Redesigning a nanobody against bacterial 5-hydroxyisourate hydrolase

Target, 5-hydroxyisourate hydrolase from bacteria: MSKISTHALDLTRGRPAAGLGVRLLHQGKLLTEITTNADGRSEAPLALDPATGDYQIEFSVGPYYRQLGIDSPFLETVPIAFRVTAGESYHIPLSFTPWAYSTYRGS
Starting binder, a nanobody, numbered sequentially along the chain shown: QVQLVESGGGLVQAGGSLRLSCAASGSISGIAVYGWYRQAPGKQRELVAAIIGGGIKIYADSVKGRFTLSRDNAKNTVYLQMNSLKPEDTAVYYCNVLDDGAYWGQGTQVTVSS

This is the structural model for those sequences.
């Protein structure tokens, strides 16, 4: 079974981002909304057997840092738009601070 | 479990250079993030530099252009080359690995005299 998954790493604190809000959209419509677990992951894949099409993952970086008492005046919601081909799996991690982020297609 | 061994700290005059090393051992995934953090007396620990899976590097603004993070995959070791050192770079420097959890070295002292 193919899937969409993520892994969030809080570079400010040097730890996985537990309690980060994550939303997955397909063609602008919300499919899945989760909060990351202690390992910075979703408990289940964000999607199973996703259809071919346009997807976006949204990471609520601003609220995440503010609930920890950390100023986040720049990054609020980080969107990663990507295209899916049915039958393929996509791992889209996020490494972030209040000022910068990085992603890539992982395994 | 992951173990981290830091080395290369010491006393140096302003304008000088140091190279910190962090040798990592144990089971570490290919998507782990390696980083250097520092903590000056009376201050909170702060990110200095990190290298993400795929080789992308992030630097604190205060060290951009002066510090270079590199990784030797064969030795499972990361390096922080610190050039043009300033007294405000004085701190304990900690190696960090982020994988399924956070792993920290014990720290190495860097002291920059004016």
Every structure and every binding outcome described here was computed, and none was measured.

The first candidate carried two replacements, G53S in CDR2 and D100F in CDR3. With G53S and D100F, the binder was predicted to hold the target just as firmly as the starting design, which remained the parent. In the parent, D100 formed a salt bridge with the target's R41, while G53 only grazed the target's Y104. F100 gave up the charge pairing but lay against R41, and S53 made fuller contact with Y104. The new contacts may have offset the lost salt bridge, though the pair can't be separated.

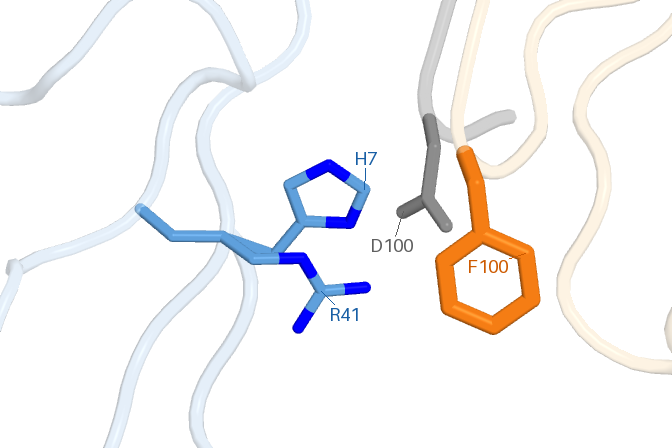
Close-up of D100F with the target's H7 and R41; the old side chain is gray, the new one orange and the target's residues blue. Only one of the repeated predictions is pictured each time, with dashes for its possible hydrogen bonds; the text goes by what most predictions agree on, which may be fewer bonds.

The next candidate changed two neighbors in CDR3, L98K and D99T. The predicted verdict on L98K with D99T was sharply reduced binding, and the parent stayed as it was. L98 had been nestled against L9, G14 and R15 of the target, with D99 just within reach of H7 and L9. Neither new side chain could be placed with confidence, so their contacts are unknown. A plausible reason for the loss is that lysine brought a positive charge close to the target's R15, but D99T may have contributed.

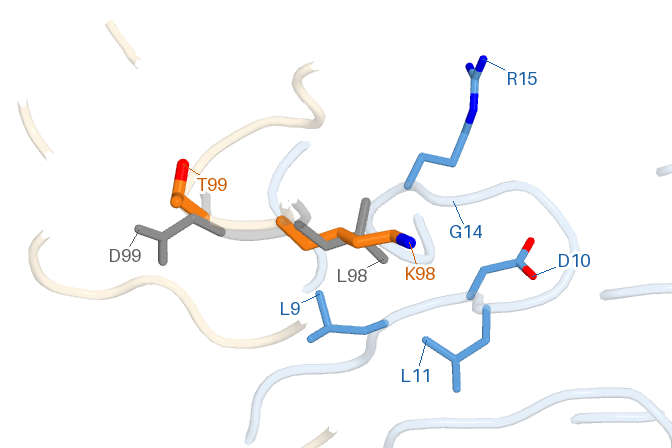
Close-up of L98K and D99T, laid onto the earlier design's pose, with the target's L9, D10, L11, G14 and R15.

Another CDR3 pair followed, N96R and L98H. The complex formed by the target and the binder bearing N96R and L98H was predicted to be much looser than the parent's, so neither replacement was kept. In the parent, the N96 side chain hydrogen-bonded to the backbone of the target's G14, and L98 covered L9, G14 and R15. The model gave no trustworthy position for either new residue. Arginine is larger than asparagine and positively charged, so it may have fitted poorly near R15, but the result doesn't show which replacement did the damage.

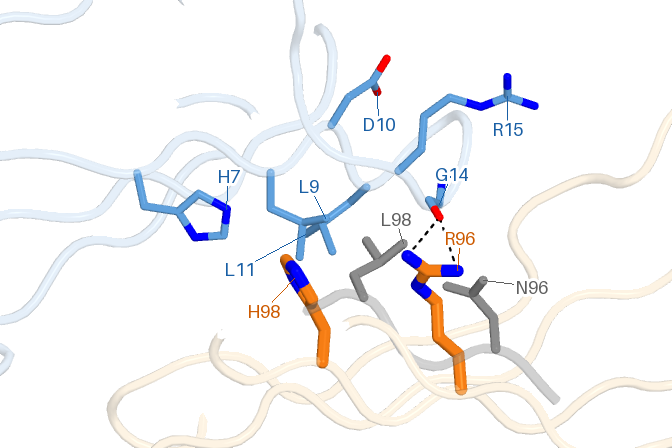
Close-up of N96R and L98H with the target's H7, L9, D10, L11, G14 and R15.

I52L, a single replacement in CDR2, was scored next. The predicted verdict was neutral, and the parent kept I52. That isoleucine had rested against the target's S95 and Y104, whereas L52 turned to L11 instead. The two side chains are equally nonpolar and of the same size, which probably explains why one set of contacts could be exchanged for another at no predicted cost.

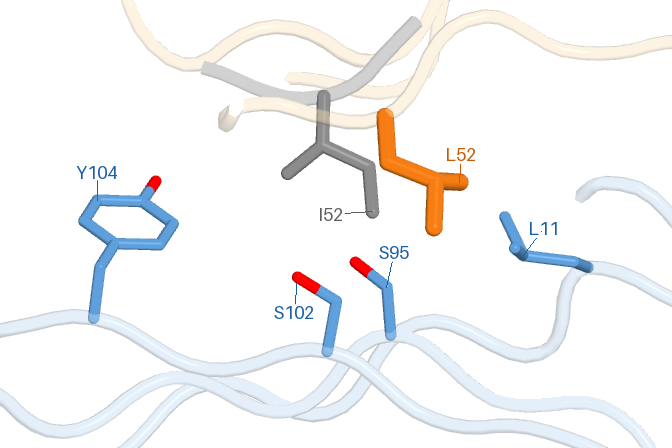
Close-up of I52L with the target's L11, S95, S102 and Y104.

The next candidate paired I31Y in CDR1 with D100E in CDR3. With I31Y and D100E, the binder was predicted to hold the target about as firmly as before, and the parent was unchanged. I31 had touched only the target's Y104. Y31 kept that contact, reached G106 and S107, and hydrogen-bonded to S107, including its backbone. E100 preserved the salt bridge with R41 but sat near the target's D39, which is also negative. That repulsion may have cancelled some of what tyrosine added, although the contacts alone don't settle why the extra bonds brought no gain.

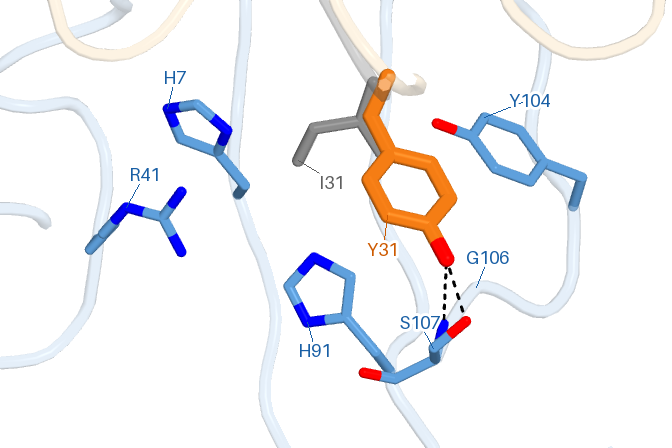
Close-up of I31Y with the target's H7, R41, H91, Y104, G106 and S107.

A32E came next, a single replacement in CDR1. The predicted verdict on A32E was improved binding, and E32 was carried forward in a new parent. A32 had made no steady contact with the target. E32 hydrogen-bonded to the target's H7, lay against H7 and L9, and formed a salt bridge with R41. Placing a negative charge beside a positive one is the likeliest reason for the gain. Nearby, V33 shifted from the target's L9 to L11, N96 settled against G14, and D100 now sat close to D39, a pairing of like charges.

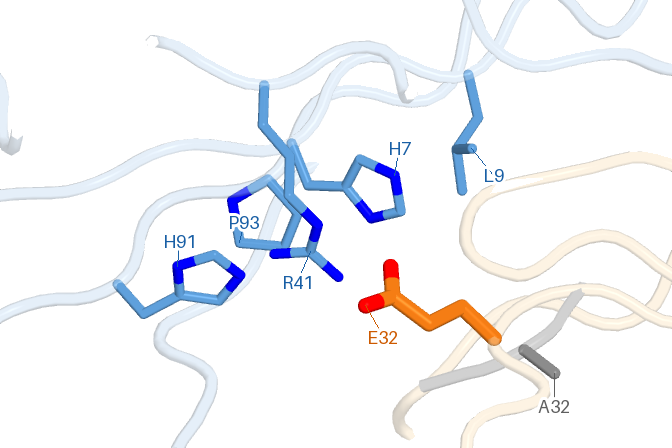
Close-up of A32E with the target's H7, L9, R41, H91 and P93.

Position 98 in CDR3 was then revisited with L98Q. The complex formed by the target and the binder bearing L98Q was predicted to be no different in strength from the parent's, and L98 was retained. Q98 kept its contacts with the target's G14 and R15 but let go of L9, which V33 picked up instead. The glutamine side chain also hydrogen-bonded to the backbone of R15. That bond may have made up for the nonpolar contact lost, as glutamine is polar but carries no charge.

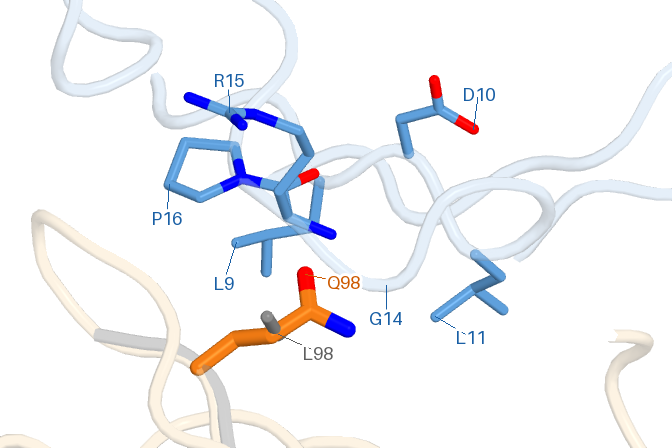
Close-up of L98Q with the target's L9, D10, L11, G14, R15 and P16.

I52L was scored again, this time beside E32. The predicted verdict was neutral once more, and I52 stayed in the parent. Isoleucine and leucine both rested on the target's L11 and S95, as might be expected of two nonpolar side chains of equal size. The one notable difference lay elsewhere: E32 no longer formed its salt bridge with R41, yet the prediction showed no clear penalty for losing it.

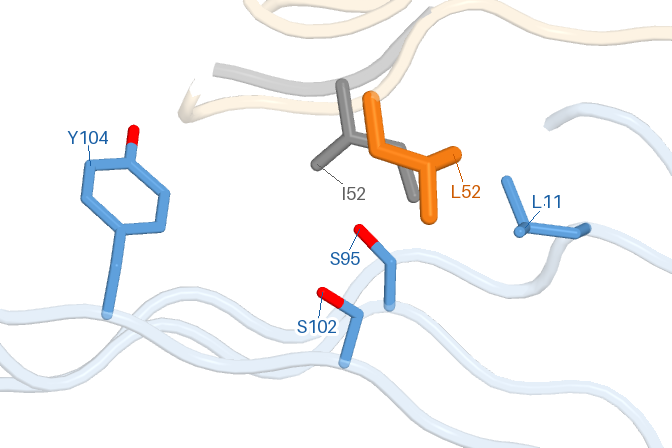
Close-up of I52L with the target's L11, S95, S102 and Y104.

The same I52L was then combined with a second CDR2 replacement, K57P. With I52L and K57P, the binder was predicted to hold the target more firmly, and both replacements entered the new parent. L52 now reached the target's P93, L94, S95, T103 and Y104, a broader surface than I52 had covered. E32 gained a hydrogen bond to H91 but lacked its salt bridge with R41, V33 regained L9, and A50 met L11. Residue 57 made no steady contact before or after. Since I52L alone had been neutral in the same parent, K57P seems to have mattered, either by itself or together with L52. The contacts don't show how.

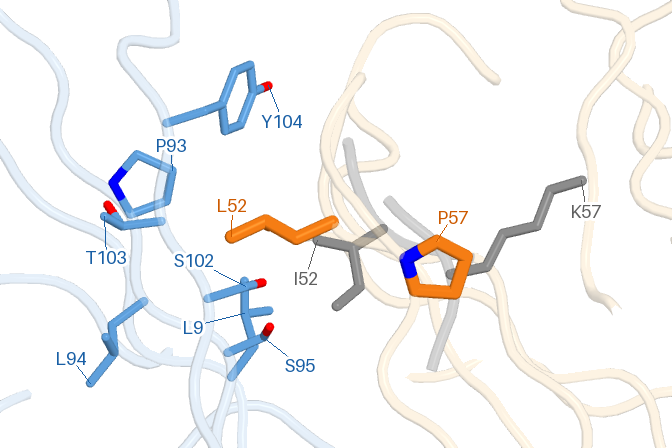
Close-up of I52L and K57P with the target's L9, P93, L94, S95, S102, T103 and Y104.

G53V followed, in the same CDR2 loop. The predicted verdict on G53V was unchanged binding, so G53 remained. Glycine had only brushed the target's Y104, and the larger valine did no more than that. L52 lost its contact with the target's L94, again without a clear predicted effect. The likely reason is that the added nonpolar bulk found little of the target to cover.

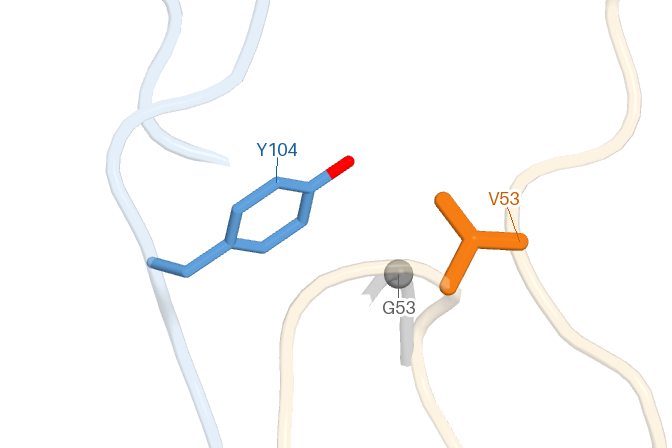
Close-up of G53V with the target's Y104.

Next came L98H, now without any change at N96. The complex formed by the target and the binder bearing L98H was predicted to be much looser than the parent's, and L98 was kept. This happened even though H98 still lay against the target's L9, G14 and R15, and N96 gained contact with G14. The list of contacts therefore doesn't explain the drop. Histidine can carry a positive charge, which would be unwelcome beside R15, and this would fit the earlier result with lysine. Here, at least, the predicted loss belongs to L98H alone.

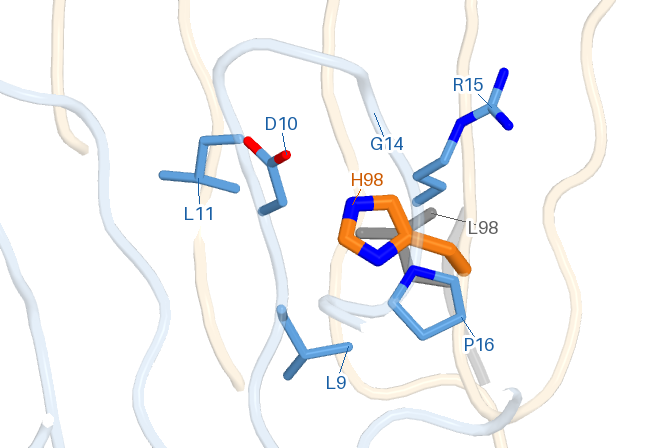
Close-up of L98H with the target's L9, D10, L11, G14, R15 and P16.

Y34M, in CDR1, was then scored. The predicted verdict was a gain, and M34 was carried forward in the new parent. Neither tyrosine nor methionine made steady contact with the target. The only contact gained was at I58 in CDR2, which now met the target's S102. Methionine is less bulky than tyrosine and has no hydroxyl group, so the effect may have come indirectly, through the binder itself, but the contacts offer little to confirm that.

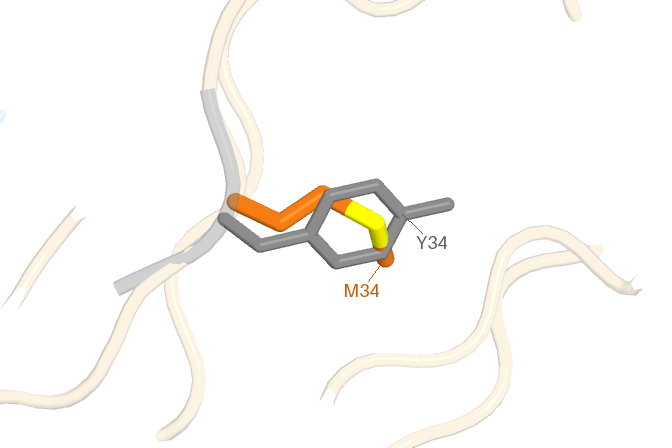
Close-up of Y34M, with no target residue close enough to be drawn.

The next candidate joined G53L in CDR2 to L98M in CDR3. With G53L and L98M, the binder was predicted to hold the target just as firmly, and neither replacement was adopted. M98 kept all of leucine's contacts with the target's L9, G14 and R15, probably because it is also nonpolar and of similar size. L53 did no more than glycine had at Y104. V33 lost its contact with the target's L11, with no clear predicted cost.

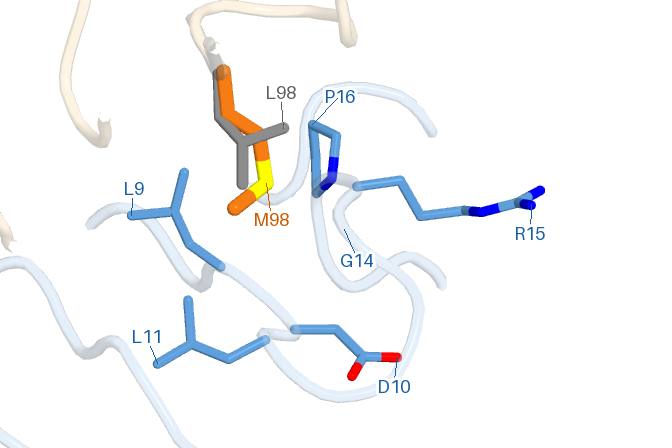
Close-up of L98M with the target's L9, D10, L11, G14, R15 and P16.

Two aromatic residues were then placed in CDR3 with N96Y and L98W. The predicted verdict on N96Y with L98W was severely reduced binding, and the parent was left alone. Y96 preserved the side-chain hydrogen bond to the backbone of the target's G14 and also lay against that residue. W98, however, left G14 and R15 for H7 and P16, keeping only L9. Other contacts went too: E32 lost its hydrogen bond to H91, V33 its contact with L11, and Y37 its hydrogen bond to the backbone of G14. Tryptophan may simply have been too large for the space leucine filled, though N96Y can't be cleared.

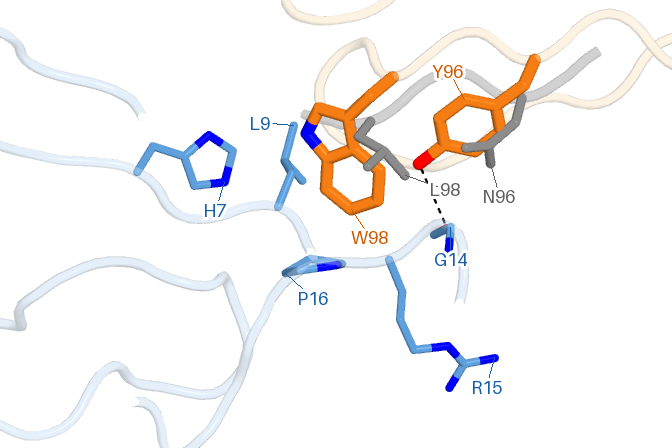
Close-up of N96Y and L98W with the target's H7, L9, G14, R15 and P16.

D100Y and G101I, adjacent in CDR3, made up the next candidate. The complex formed by the target and the binder bearing D100Y and G101I was predicted to be about as tight as the parent's, and neither replacement was kept. D100 had paired with the target's R41 while sitting close to the like-charged D39. Y100 lay against both residues without a charge of its own, which may have balanced the lost salt bridge. I101, like G101, made only marginal contact with P16. The backbone hydrogen bond from D99 to the target's H7 also disappeared.

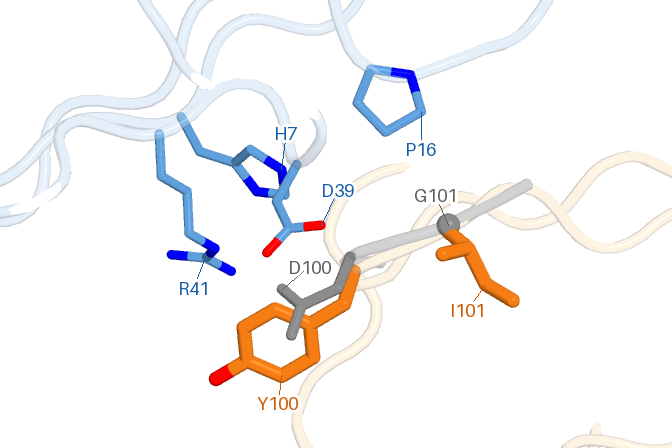
Close-up of D100Y and G101I with the target's H7, P16, D39 and R41.

L98F and D100A, again in CDR3, were scored together. The predicted verdict was a plain loss, and the parent stood. F98 touched more of the target than leucine had, adding L11 and P16 to L9, G14 and R15. A100 kept its contact with D39 but lost the salt bridge with R41. Earlier candidates had lost that salt bridge without a clear penalty, so the bulk of phenylalanine is a reasonable suspect, but the two replacements were not tested apart.

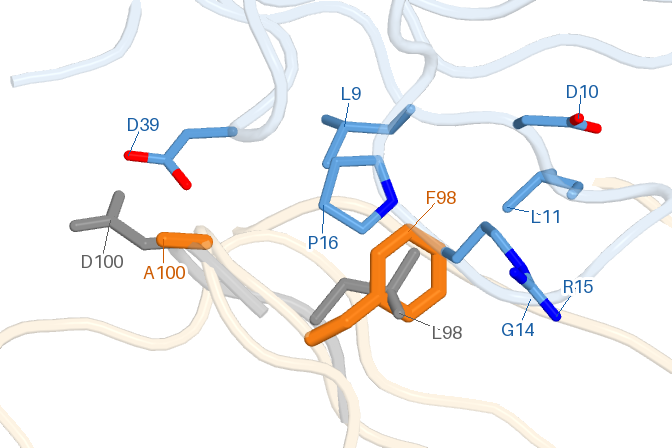
Close-up of L98F and D100A with the target's L9, D10, L11, G14, R15, P16 and D39.

G55D was next, a single replacement in CDR2. With G55D, the binder was predicted to hold the target far less firmly, and G55 was retained. Glycine had lain at the edge of contact with the target's Y104, and D55 had no steady contact at all. I58 also lost its hold on S102. These are small changes for so large a predicted drop, and they don't fully explain it. The added size and negative charge may have been poorly tolerated at this point in the loop.

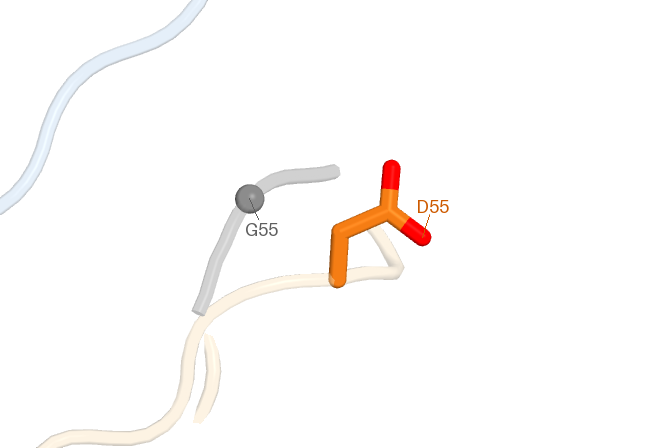
Close-up of G55D, with no target residue close enough to be drawn.

The following candidate combined G53A in CDR2 with D100G in CDR3. The predicted verdict on G53A with D100G was unchanged binding, and the parent kept both original residues. A53 remained at the margin of Y104. G100, with no side chain, had only slight contact with the target's H7, P16, A38 and D39. Its loss of the salt bridge with R41 may have been offset by removing the negative charge from beside D39.

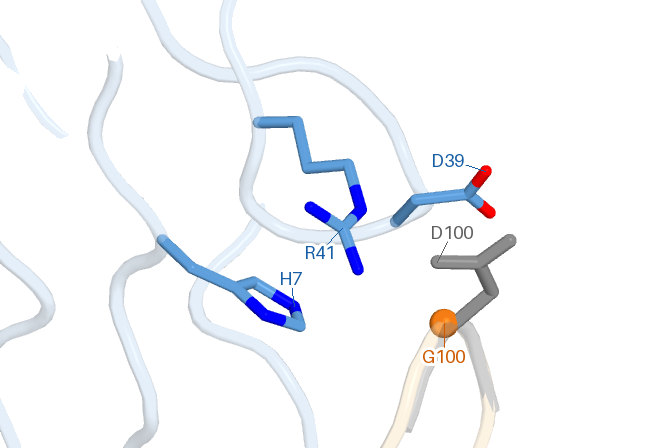
Close-up of D100G with the target's H7, D39 and R41.

E32A, in CDR1, was then paired with I56L in CDR2. The complex formed by the target and the binder bearing E32A and I56L was predicted to be no looser or tighter than the parent's, and both original residues stayed. E32 had hydrogen-bonded to the target's H7 and H91 and touched H7, L9 and P93; A32 retained only L9. The backbone hydrogen bond from residue 56 to S102 was lost as well. The contacts don't explain why so much could go without a clear predicted cost. E32 may matter less in this parent than when it was introduced, or I56L may have compensated.

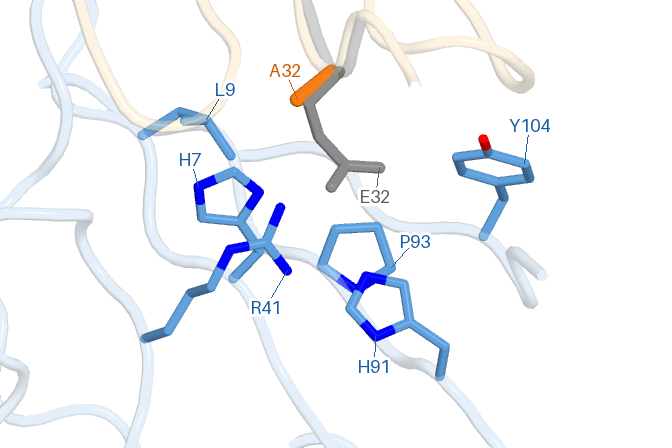
Close-up of E32A with the target's H7, L9, R41, H91, P93 and Y104.

The best design overall was therefore the parent carrying A32E, Y34M, I52L and K57P, predicted to bind far more tightly than the starting nanobody: QVQLVESGGGLVQAGGSLRLSCAASGSISGIEVMGWYRQAPGKQRELVAAILGGGIPIYADSVKGRFTLSRDNAKNTVYLQMNSLKPEDTAVYYCNVLDDGAYWGQGTQVTVSS

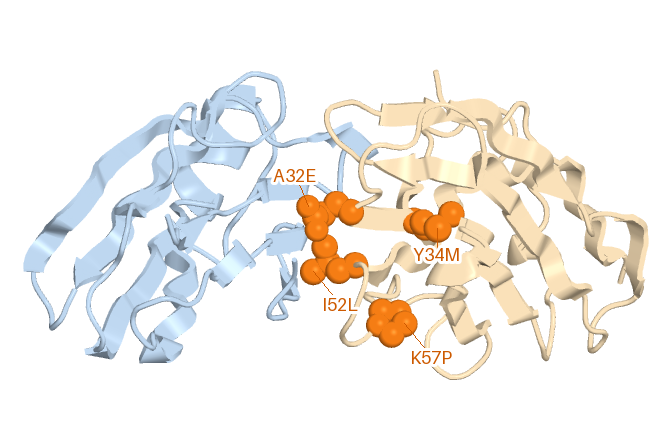
The whole final complex, with the target pale blue, the binder pale orange and the side chains that differ from the start shown as orange spheres.

For this target, the predictions favor a medium-sized, uncharged side chain at position 98, facing L9, G14 and R15. Leucine served well, glutamine was tolerated, and so was methionine alongside G53L. Histidine was costly by itself, and lysine, phenylalanine and tryptophan all appeared in weaker candidates, each with a partner that may share the blame. Beside it, N96 offers a side-chain hydrogen bond to the backbone of G14. Keeping it is prudent but unproven, because both of its replacements were tested with changes at 98. Y37, which hydrogen-bonds to the backbone of L11 and G14, was never varied.

At position 32, glutamate suits the neighborhood of H7, H91 and R41, and it brought a predicted gain when introduced, though its later removal alongside I56L cost nothing clear. Position 52 wants a nonpolar side chain, and leucine paid off only together with K57P. Y34M helped without touching the target, a reminder that useful positions can lie outside the contact surface.

Position 100 was forgiving: its salt bridge with R41 looked dispensable in several candidates, always with a second replacement present. Position 53 accepted small and nonpolar residues without reward. The clearest things to avoid are aspartate at position 55, where glycine should stay, and histidine at position 98; positive charge near R15 is a likely hazard more generally. Added contacts alone were a poor guide to predicted strength.